Swaps in a nanobody designed against a germination protease

The target was the germination protease from Eubacteriales, possibly just one domain of it: MVGLGNRAITPDNIGPKAADQTMVTRHLVERVPEHFGSFRPVAALAAGVLGTTGMESGELVRAVAETLRPACVIAVDALASRSLRRVCRTIQLADTGITPGSGVGNARAALNAETLGVPVIAVGVPTVVDAATLTCDVLAEAGKGELNPAALQGAGDGLIVTPKDIDTQVHDLAKVIGYGINLALHTGLTIEDVELFLS

The starting binder was a nanobody of 121 residues: QVQLVETGGGSVQAGDSLTLSCAASERISGRYSIGWYRQVPGKEREPVAALPFFRSIINYADSVEGRFTISRDNAKNTMYLRMSSLKPEDTAVYYCAAIDYGNYPDLYAYWGQGTQVTVSS

Backbone model:
């Protein structure tokens, strides 16, 4: 499991928060096989971002994947929404991978089966809407027709919109994602077992 | 620091049943995996049964599977090993262990003093 995004930025920290909720077992399976030999080995990483680590997230994830040789990578990240109605309302799953920062104009190298050499399951949550997209969506709903994208050039560039309660929403969604991952990877466990492990 | 005390050891005949108890000095739920181990003099300590989460996944050594049952009582803070159809090969000192898997970088194990089980033919 890998958590993408900047931990210091609330609408971008769902990946790191989901990593904190992930039940890690790889070291237990290896070092205590008599207790954990029947467990799926799971490792988790909050990869950080170029501005805080000096490394592209993709470079770090690739290096770890080459060393650990996992059967699969689960990548969790925040997304930009095309619609205000979807912000913090959906958890999106894909097997085509993920491109960190693509929704906010900071696209990086993709994390997918081609770039990592292993299957990648992407888990995305829309936490922001770009201001130009929000303007187009509002005008369309008000019956003003579709706006020409060039007319928004320069207006609201580099501005993103997030809910006032984004901290609570991200906290709750990170827990939901964490429980989902833990129960999917450890089919013999209950929610109570996972809670005991993480407590 | 967790202290573990085993009780219930003794001498029995082949085919008999015996139940070992392991009392813990503090709560061992959450971040501890519990196990029973045994040691024959002159041999290495071997795993017998492990309960990494008190409810869901239990691991038994092949030599005891179907004869031994690990369990716990949360209210008494006590773990059990029920041993049935005992064989002379089950003669050993039995140890209870608790492994702290929550505070790393190193795994840390707490061991009891051991209890002798002797099975006569």
């Amino acid at each position: 499991m890998v958590g993408l995004g900047n931990r210091a930025i609330t609408p971008d920290n769902i990946g790191p928060k989901a990593a904190d909720q992930t039940m890690v077992t790889r070291h237990l399976v290896e070092r205590v096989p008599e207790h954990f030999g029947s467990f799926r080995p799971v490792a988790a990483l909050a990869a950080g971002v170029l501005g805080t680590t000096g490394m592209e997230s993709g470079e770090l994830v690739r290096a770890v994947a080459e060393t650990l040789r996992p059967a699969c990578v689960i990548a969790v990240d925040a997304l930009a929404s095309r619609s205000l109605r979807r912000v913090c309302r959906t958890i999106q799953l894909a097997d085509t991978g993920i491109t960190p920062g693509s929704g906010v104009g900071n696209a990086r190298a993709a994390l997918n089966a081609e770039t990592l050499g292993v299957p990648v399951i992407a888990v995305g949550v829309p936490t922001v809407v770009d201001a130009a997209t929000l303007t187009c969506d509002v005008l369309a709903e008000a019956g003003k027709g579709e706006l020409n994208p060039a007319a928004l050039q320069g207006a609201g560039d580099g501005l993103i919109v997030t809910p006032k309660d984004i901290d609570t929403q991200v906290h709750d969604l990170a827990k939901v994602i964490g429980y989902g991952i833990n129960l999917a990877l450890h089919t013999g466990l209950t929610i109570e077992d996972v809670e005991l492990f993480l407590s | 620091q967790v202290q573990l005390v085993e009780t219930g050891g003794g001498s029995v005949q082949a085919g008999d049943s015996l139940t070992l108890s392991c009392a813990a000095s503090e709560r061992i739920s959450g971040r501890y995996s519990i196990g029973w181990y045994r040691q024959v003099p002159g041999k290495e300590r071997e795993p017998v049964a492990a309960l990494p989460f008190f409810r869901s996944i239990i691991n038994y050594a092949d030599s005891v599977e179907g004869r031994f049952t690990i369990s716990r009582d949360n209210a008494k803070n006590t773990m059990y090993l029920r041993m049935s159809s005992l064989k002379p090969e089950d003669t050993a000192v039995y140890y209870c262990a608790a492994i702290d898997y929550g505070n790393y970088p190193d795994l840390y194990a707490y061991w009891g003093q051991g209890t002798q089980v002797t099975v006569s033919s």

The site joined two largely helical stretches of the target. One supplied Leu28, Arg31, Val32, Glu34, His35, Phe36 and Phe39, and the other, near the C terminus, Leu189, Asp193, Leu196, Phe197 and Ser199. Numbering is sequential along each chain, with no antibody scheme. Nothing was measured: the structures were computed, and every effect on binding is a prediction from how the modelled interface scored. Each round made swaps in the binder's parent sequence, the best design up to that point.

Round 1 combined p.Gly35Arg in CDR1 with p.Ile99Leu and p.Tyr101Trp in CDR3, and was inferior by the score. Neither the starting design nor this bulkier variant could be placed on the target with confidence, so there were no contacts to explain the difference.

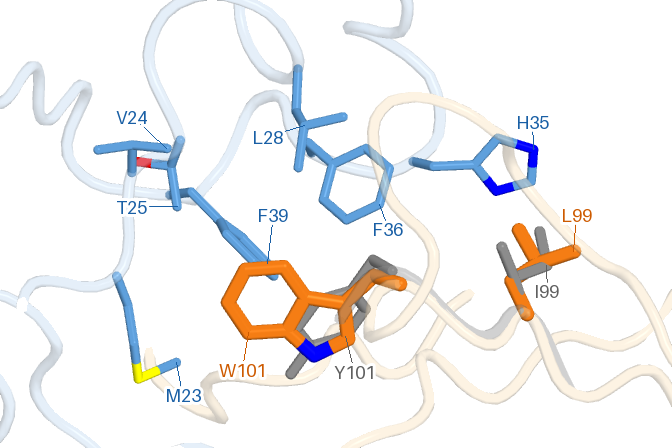
Swaps p.Tyr101Trp and p.Ile99Leu near target Leu28, His35 and Phe36, with the old binder laid onto the new pose, old side chains gray, new ones orange and target residues blue. Only one of the repeated predictions is pictured each time, with dashes for its possible hydrogen bonds; some don't hold up in repeat predictions, and the text doesn't count them.

Round 2 paired p.Arg55Gly in CDR2 with p.Pro105Val in CDR3. The result was superior and became the parent sequence. A credible pose now emerged, although neither new residue touched the target consistently. Shedding a long charged side chain or a rigid proline may have let the loops settle, but the contacts did not show why.

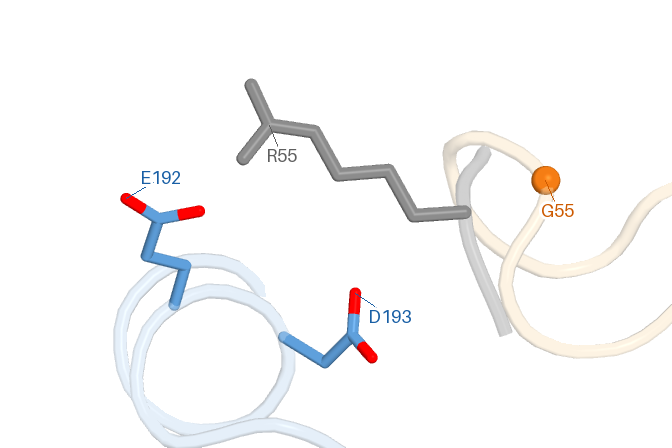
The p.Arg55Gly swap beside target Glu192 and Asp193.

Round 3 tried p.Ser33Ile and p.Ile34Ser in CDR1, which proved far inferior. Binder Ser33 had hydrogen-bonded to target His35 and lain against both it and Phe36, while binder Ile34 only grazed the histidine. The variant had no reliable pose. Isoleucine cannot replace a hydroxyl's hydrogen bond, and serine at 34 may have weakened the nanobody's core, so either could have been responsible.

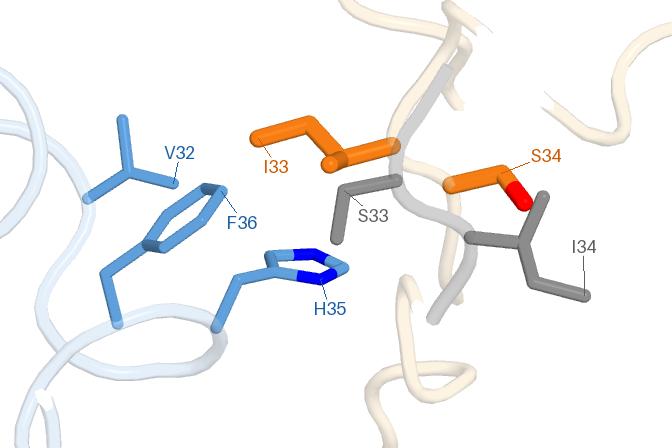
Swaps p.Ser33Ile and p.Ile34Ser with target Val32, His35 and Phe36.

In round 4, p.Ile99Val alone was inferior by the score. The CDR3 isoleucine had reached target Val32 and His35, whereas valine, one carbon shorter, met only Val32. The lost reach to the histidine was the likely cost.

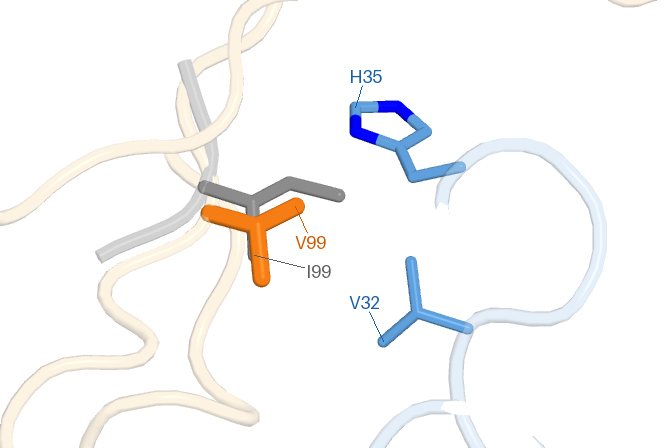
The p.Ile99Val swap beside target Val32 and His35.

Round 5 brought p.Gly30His and p.Gly35Lys into CDR1, and the design was far inferior. Binder Gly30 had just brushed target Leu196, and binder Gly35 target His35. With both replaced, the pose became uncertain. A glycine's faint contact can mean there is no room for a side chain, which may have applied at either position.

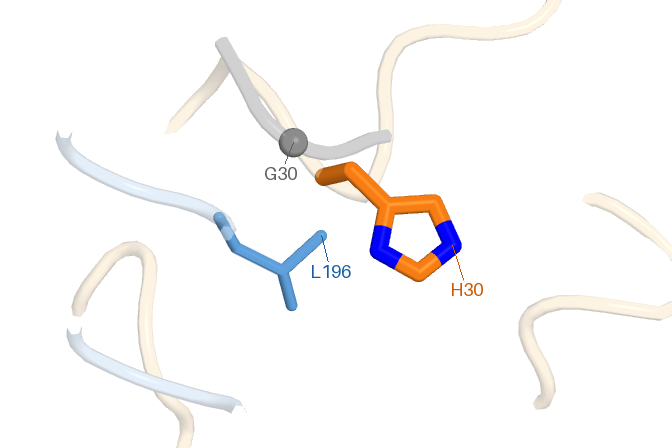
The p.Gly30His swap near target Leu196.

Round 6 made p.Pro52Val and p.Phe54Ile in CDR2, along with p.Val105Gly in CDR3. By the score this was superior, and all three were carried forward. Binder Val52 kept the proline's contacts with target Phe36 and Phe39 and added His35. Where binder Phe54 had rested on target Leu196, isoleucine also met Leu189, Asp193 and Phe197. The binder's Gly55 backbone gained a hydrogen bond to target Asp193, while its Phe53 left target Phe39, Leu189 and Phe197. Position 105 still made no consistent contact. CDR2 seemed to have reseated, with branched aliphatic side chains suiting this hydrophobic surface, though no single swap could be credited.

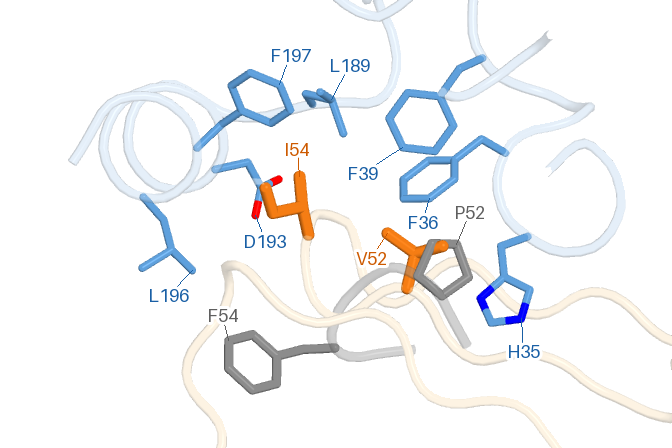
Swaps p.Phe54Ile and p.Pro52Val among target His35, Phe36, Phe39, Leu189, Asp193, Leu196 and Phe197, with the old binder laid onto the new pose.

Round 7, with p.Ile34Val in CDR1 and p.Ser56Gly in CDR2, was superior and gave the next parent sequence. Binder residue 34 still only skimmed target His35, and residue 56 had no lasting contact before or after. Elsewhere, binder Arg31 came to lie against target Phe197. Any benefit was probably indirect, through a small adjustment of the loops.

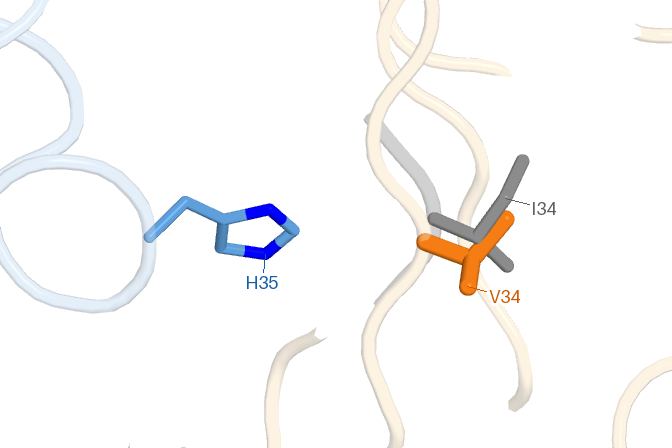
The p.Ile34Val swap near target His35.

Round 8 joined p.Gly55Ala in CDR2 to p.Ile99Met in CDR3 and came out inferior. Binder Ala55 lacked the glycine's backbone hydrogen bond to target Asp193, making only glancing contact with it and Leu189. Binder Met99 held target Val32 but lost His35, as valine had, so length alone apparently did not replace isoleucine's shape. Either loss could have mattered.

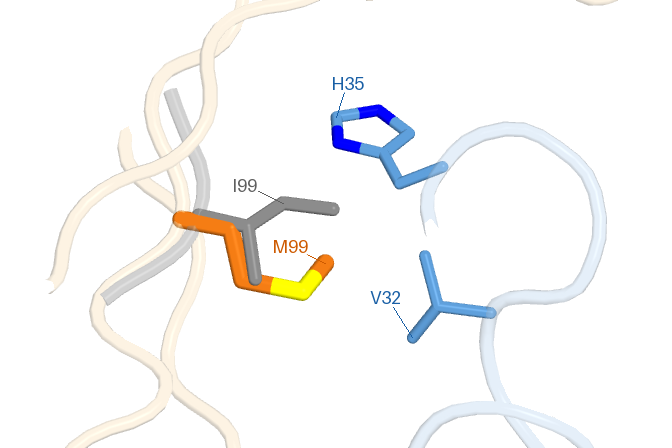
The p.Ile99Met swap beside target Val32 and His35.

Round 9 put p.Ala50Gly and p.Gly55Arg into CDR2, with a far inferior result. Without its methyl group, binder residue 50 went from packing against target His35 to hardly touching it, and binder Ile99 lost the histidine too. Binder Arg55 lay along target Phe39 and Leu189 and hydrogen-bonded to the Thr187 backbone, but the bond to Asp193 was gone. The new contacts apparently did not make up for those surrendered.

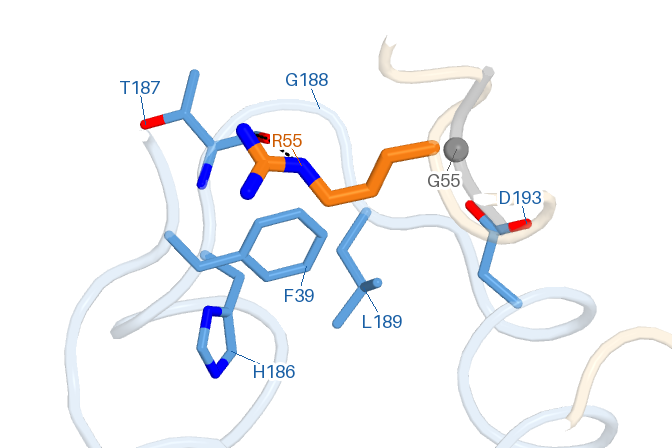
The p.Gly55Arg swap with target Phe39, Thr187, Leu189 and Asp193.

In round 10 the swaps were p.Arg31Phe in CDR1 and p.Val52His in CDR2, and the score marked them far inferior. Binder Arg31 had packed against target Phe197 and hydrogen-bonded to the Ser199 backbone, while binder Val52 had nestled among target His35, Phe36 and Phe39. No dependable pose remained. Phenylalanine has no side-chain donor, and histidine is larger and more polar than valine, so both were plausible misfits.

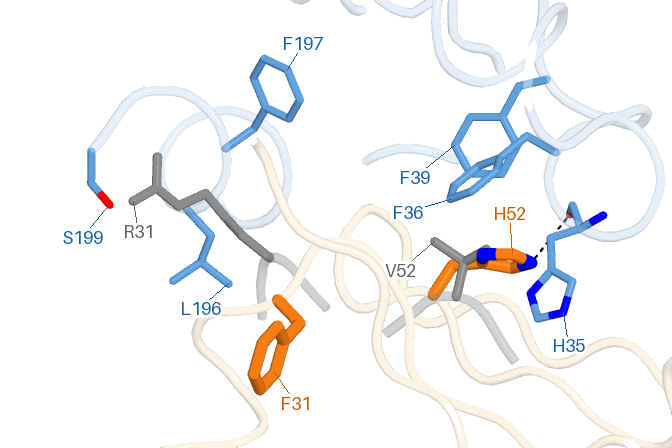
Swaps p.Val52His and p.Arg31Phe with target His35, Phe36, Phe39, Phe197 and Ser199.

Round 11 tested p.Ala50Leu by itself in CDR2, and it was far inferior. Leucine kept the alanine's contact with target His35 and added Glu34. However, the binder's framework Tyr37 lost its hydrogen bond and packing with target Glu34, and binder Asn59 lost its bond to the His35 backbone. The larger side chain appeared to wedge these polar partners apart.

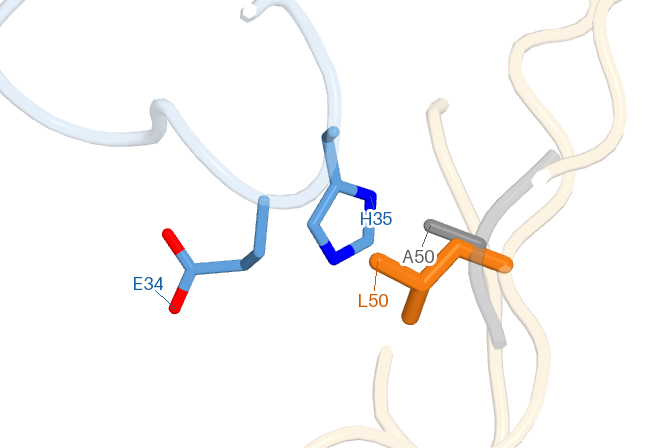
The p.Ala50Leu swap beside target Glu34 and His35.

Round 12 made the single CDR1 swap p.Arg31Lys, which was superior by the score and was kept. Like arginine, lysine lay against target Phe197 and hydrogen-bonded to the Ser199 backbone, but it also bonded to the backbone of Phe197. Its compact amino group probably fitted the carbonyls at the end of the target's chain better. The gain came even though binder Ile99 slipped off target His35.

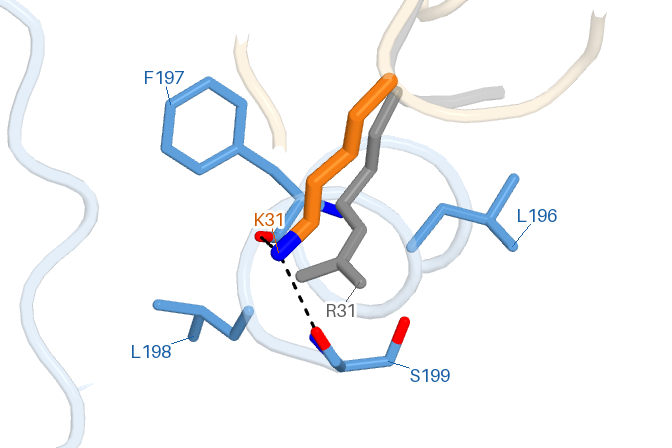
The p.Arg31Lys swap beside target Leu196, Phe197, Leu198 and Ser199.

Round 13 introduced p.Ala50Gln in CDR2. The variant was far inferior. Alanine had sat against target His35, and with glutamine the binder could no longer be placed with any certainty. Since a polar side chain and a hydrophobic one had now both fared badly here, size was the likelier problem.

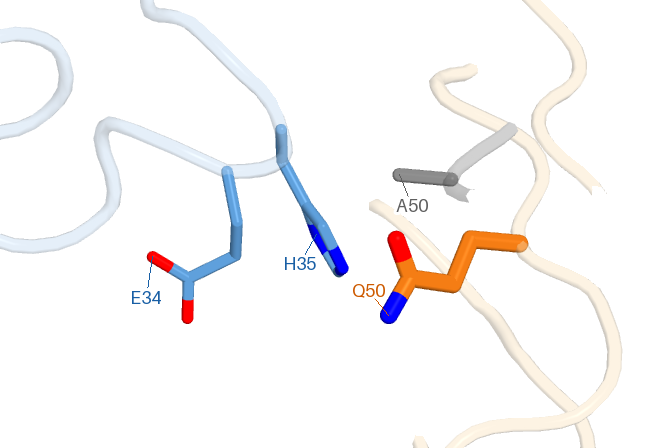
The p.Ala50Gln swap near target Glu34 and His35.

Round 14 combined p.Ala50Gly, p.Gly55Pro and p.Asn59Thr, all in CDR2, and was far inferior by the score. Binder Gly50 again scarcely met target His35. Binder Pro55 packed against target Phe39, Leu189 and Asp193, but proline has no backbone NH to donate, and the hydrogen bond disappeared. The shorter Thr59 lost the asparagine's bond to the target's His35 backbone, just grazing that residue and Glu34. Binder Ile54 also left target Phe197, although Ile99 regained His35. The blame could not be divided among the three swaps.

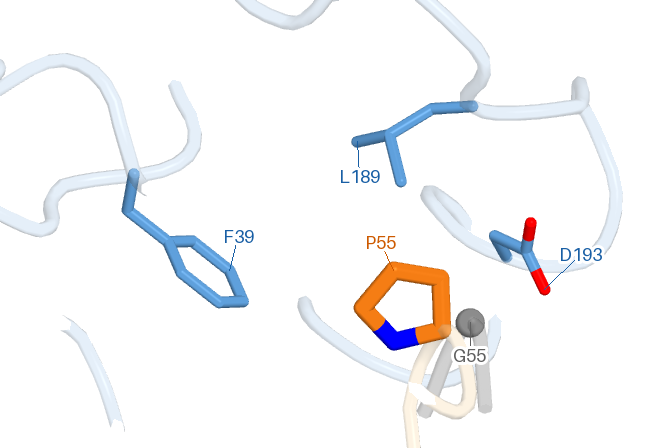
The p.Gly55Pro swap with target Phe39, Leu189 and Asp193.

In round 15, p.Gly35Leu in CDR1 gave a far inferior design. The binder's glycine had been in light contact with target His35, and leucine left no trustworthy pose. This lone swap suggested that the histidine needed the space a side chain would fill, consistent with the earlier variants carrying arginine or lysine here.

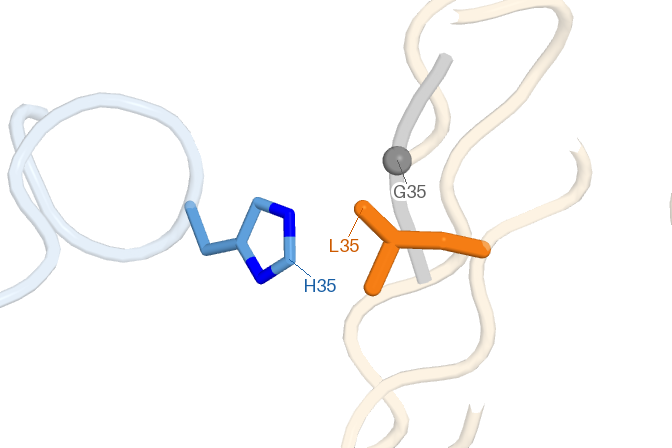
The p.Gly35Leu swap near target His35.

Round 16 paired p.Ile99Val with p.Ala109Ile in CDR3 and was about level with the parent sequence. Binder residue 99 touched target Val32 in both, and residue 109 had no regular contact in either. Unlike in round 4, the parent's isoleucine was already clear of target His35, so valine may have had less to lose, though compensation from position 109 could not be excluded. Neither swap was kept.

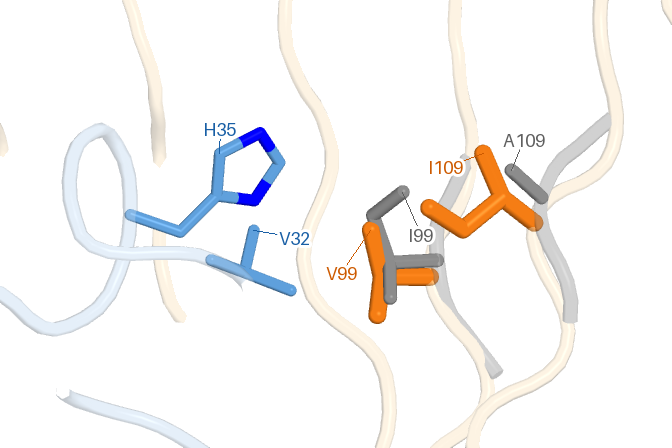
Swaps p.Ile99Val and p.Ala109Ile with target Val32 and His35.

Round 17 tried p.Tyr101Phe and p.Leu107Trp in CDR3, which left the score essentially unchanged. Binder Phe101 met target Leu28, Phe36 and Phe197 just as tyrosine had, suggesting that the ring mattered more than the hydroxyl. Binder Trp107 extended the leucine's contact with target Arg31 to Leu28 and Val32, and binder Ile99 recovered target His35. The extra packing brought no clear predicted benefit, and the parent sequence stayed.

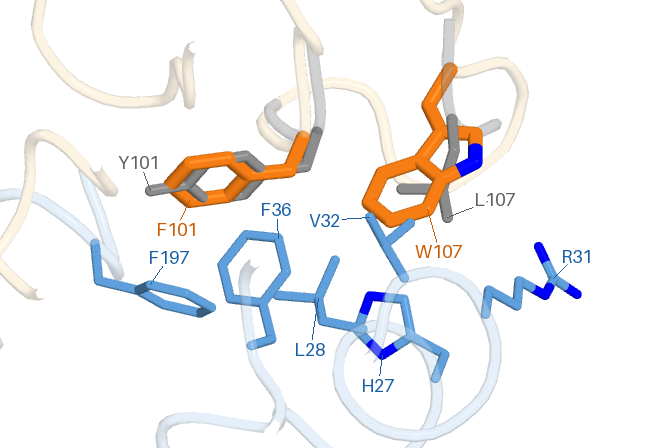
Swaps p.Tyr101Phe and p.Leu107Trp with target Leu28, Arg31, Val32, Phe36 and Phe197.

The best design overall came from round 12. It was far superior to the start by the score, though its predicted interface was only moderately confident. It carried p.Arg31Lys, p.Ile34Val, p.Pro52Val, p.Phe54Ile, p.Arg55Gly, p.Ser56Gly and p.Pro105Gly, the last by way of valine.

Its sequence was: QVQLVETGGGSVQAGDSLTLSCAASERISGKYSVGWYRQVPGKEREPVAALVFIGGIINYADSVEGRFTISRDNAKNTMYLRMSSLKPEDTAVYYCAAIDYGNYGDLYAYWGQGTQVTVSS

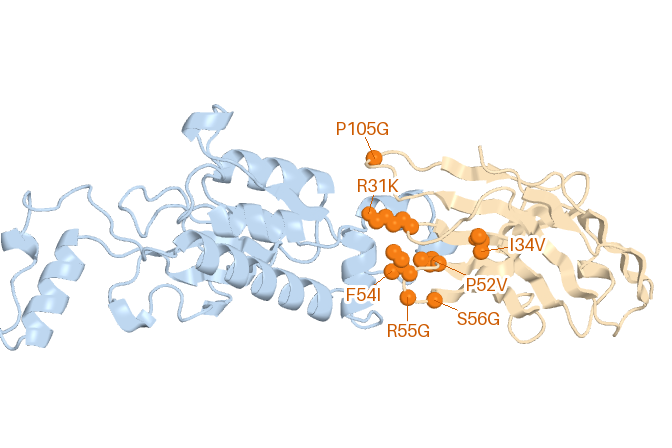
The whole final complex, with the target pale blue, the binder pale orange and side chains that differ from the start shown as orange spheres.

The predictions favored a binder that made a close-fitting pocket for target His35. Binder Gly35 and Ala50 kept that pocket open, while Ser33, Tyr37 and Asn59 supplied hydrogen bonds, with Tyr37 and Pro47 also meeting target Glu34. The surrounding hydrophobic surface suited branched aliphatic binder residues: Val52 against target Phe36 and Phe39, Ile57 against Phe39, Ile54 against Leu196 and Phe197, and Ile99 against Val32. An aromatic ring at binder position 101 bridged target Leu28, Phe36 and Phe197, and binder Leu107 lay against target Arg31. At the target's C-terminal end, the predictions preferred lysine at binder position 31 to engage the backbone, and glycine at 55, whose own backbone bonded to Asp193.

The clearest thing to avoid was added bulk at binder positions 35 and 50. Designs that shrank Ala50, replaced Gly55, put rings at 31 and 52, or gave up the polar side chains at 33 or 59 also scored poorly, though these swaps were only tried in combination. Extra packing was not predicted to help when it came at the expense of the existing hydrogen bonds.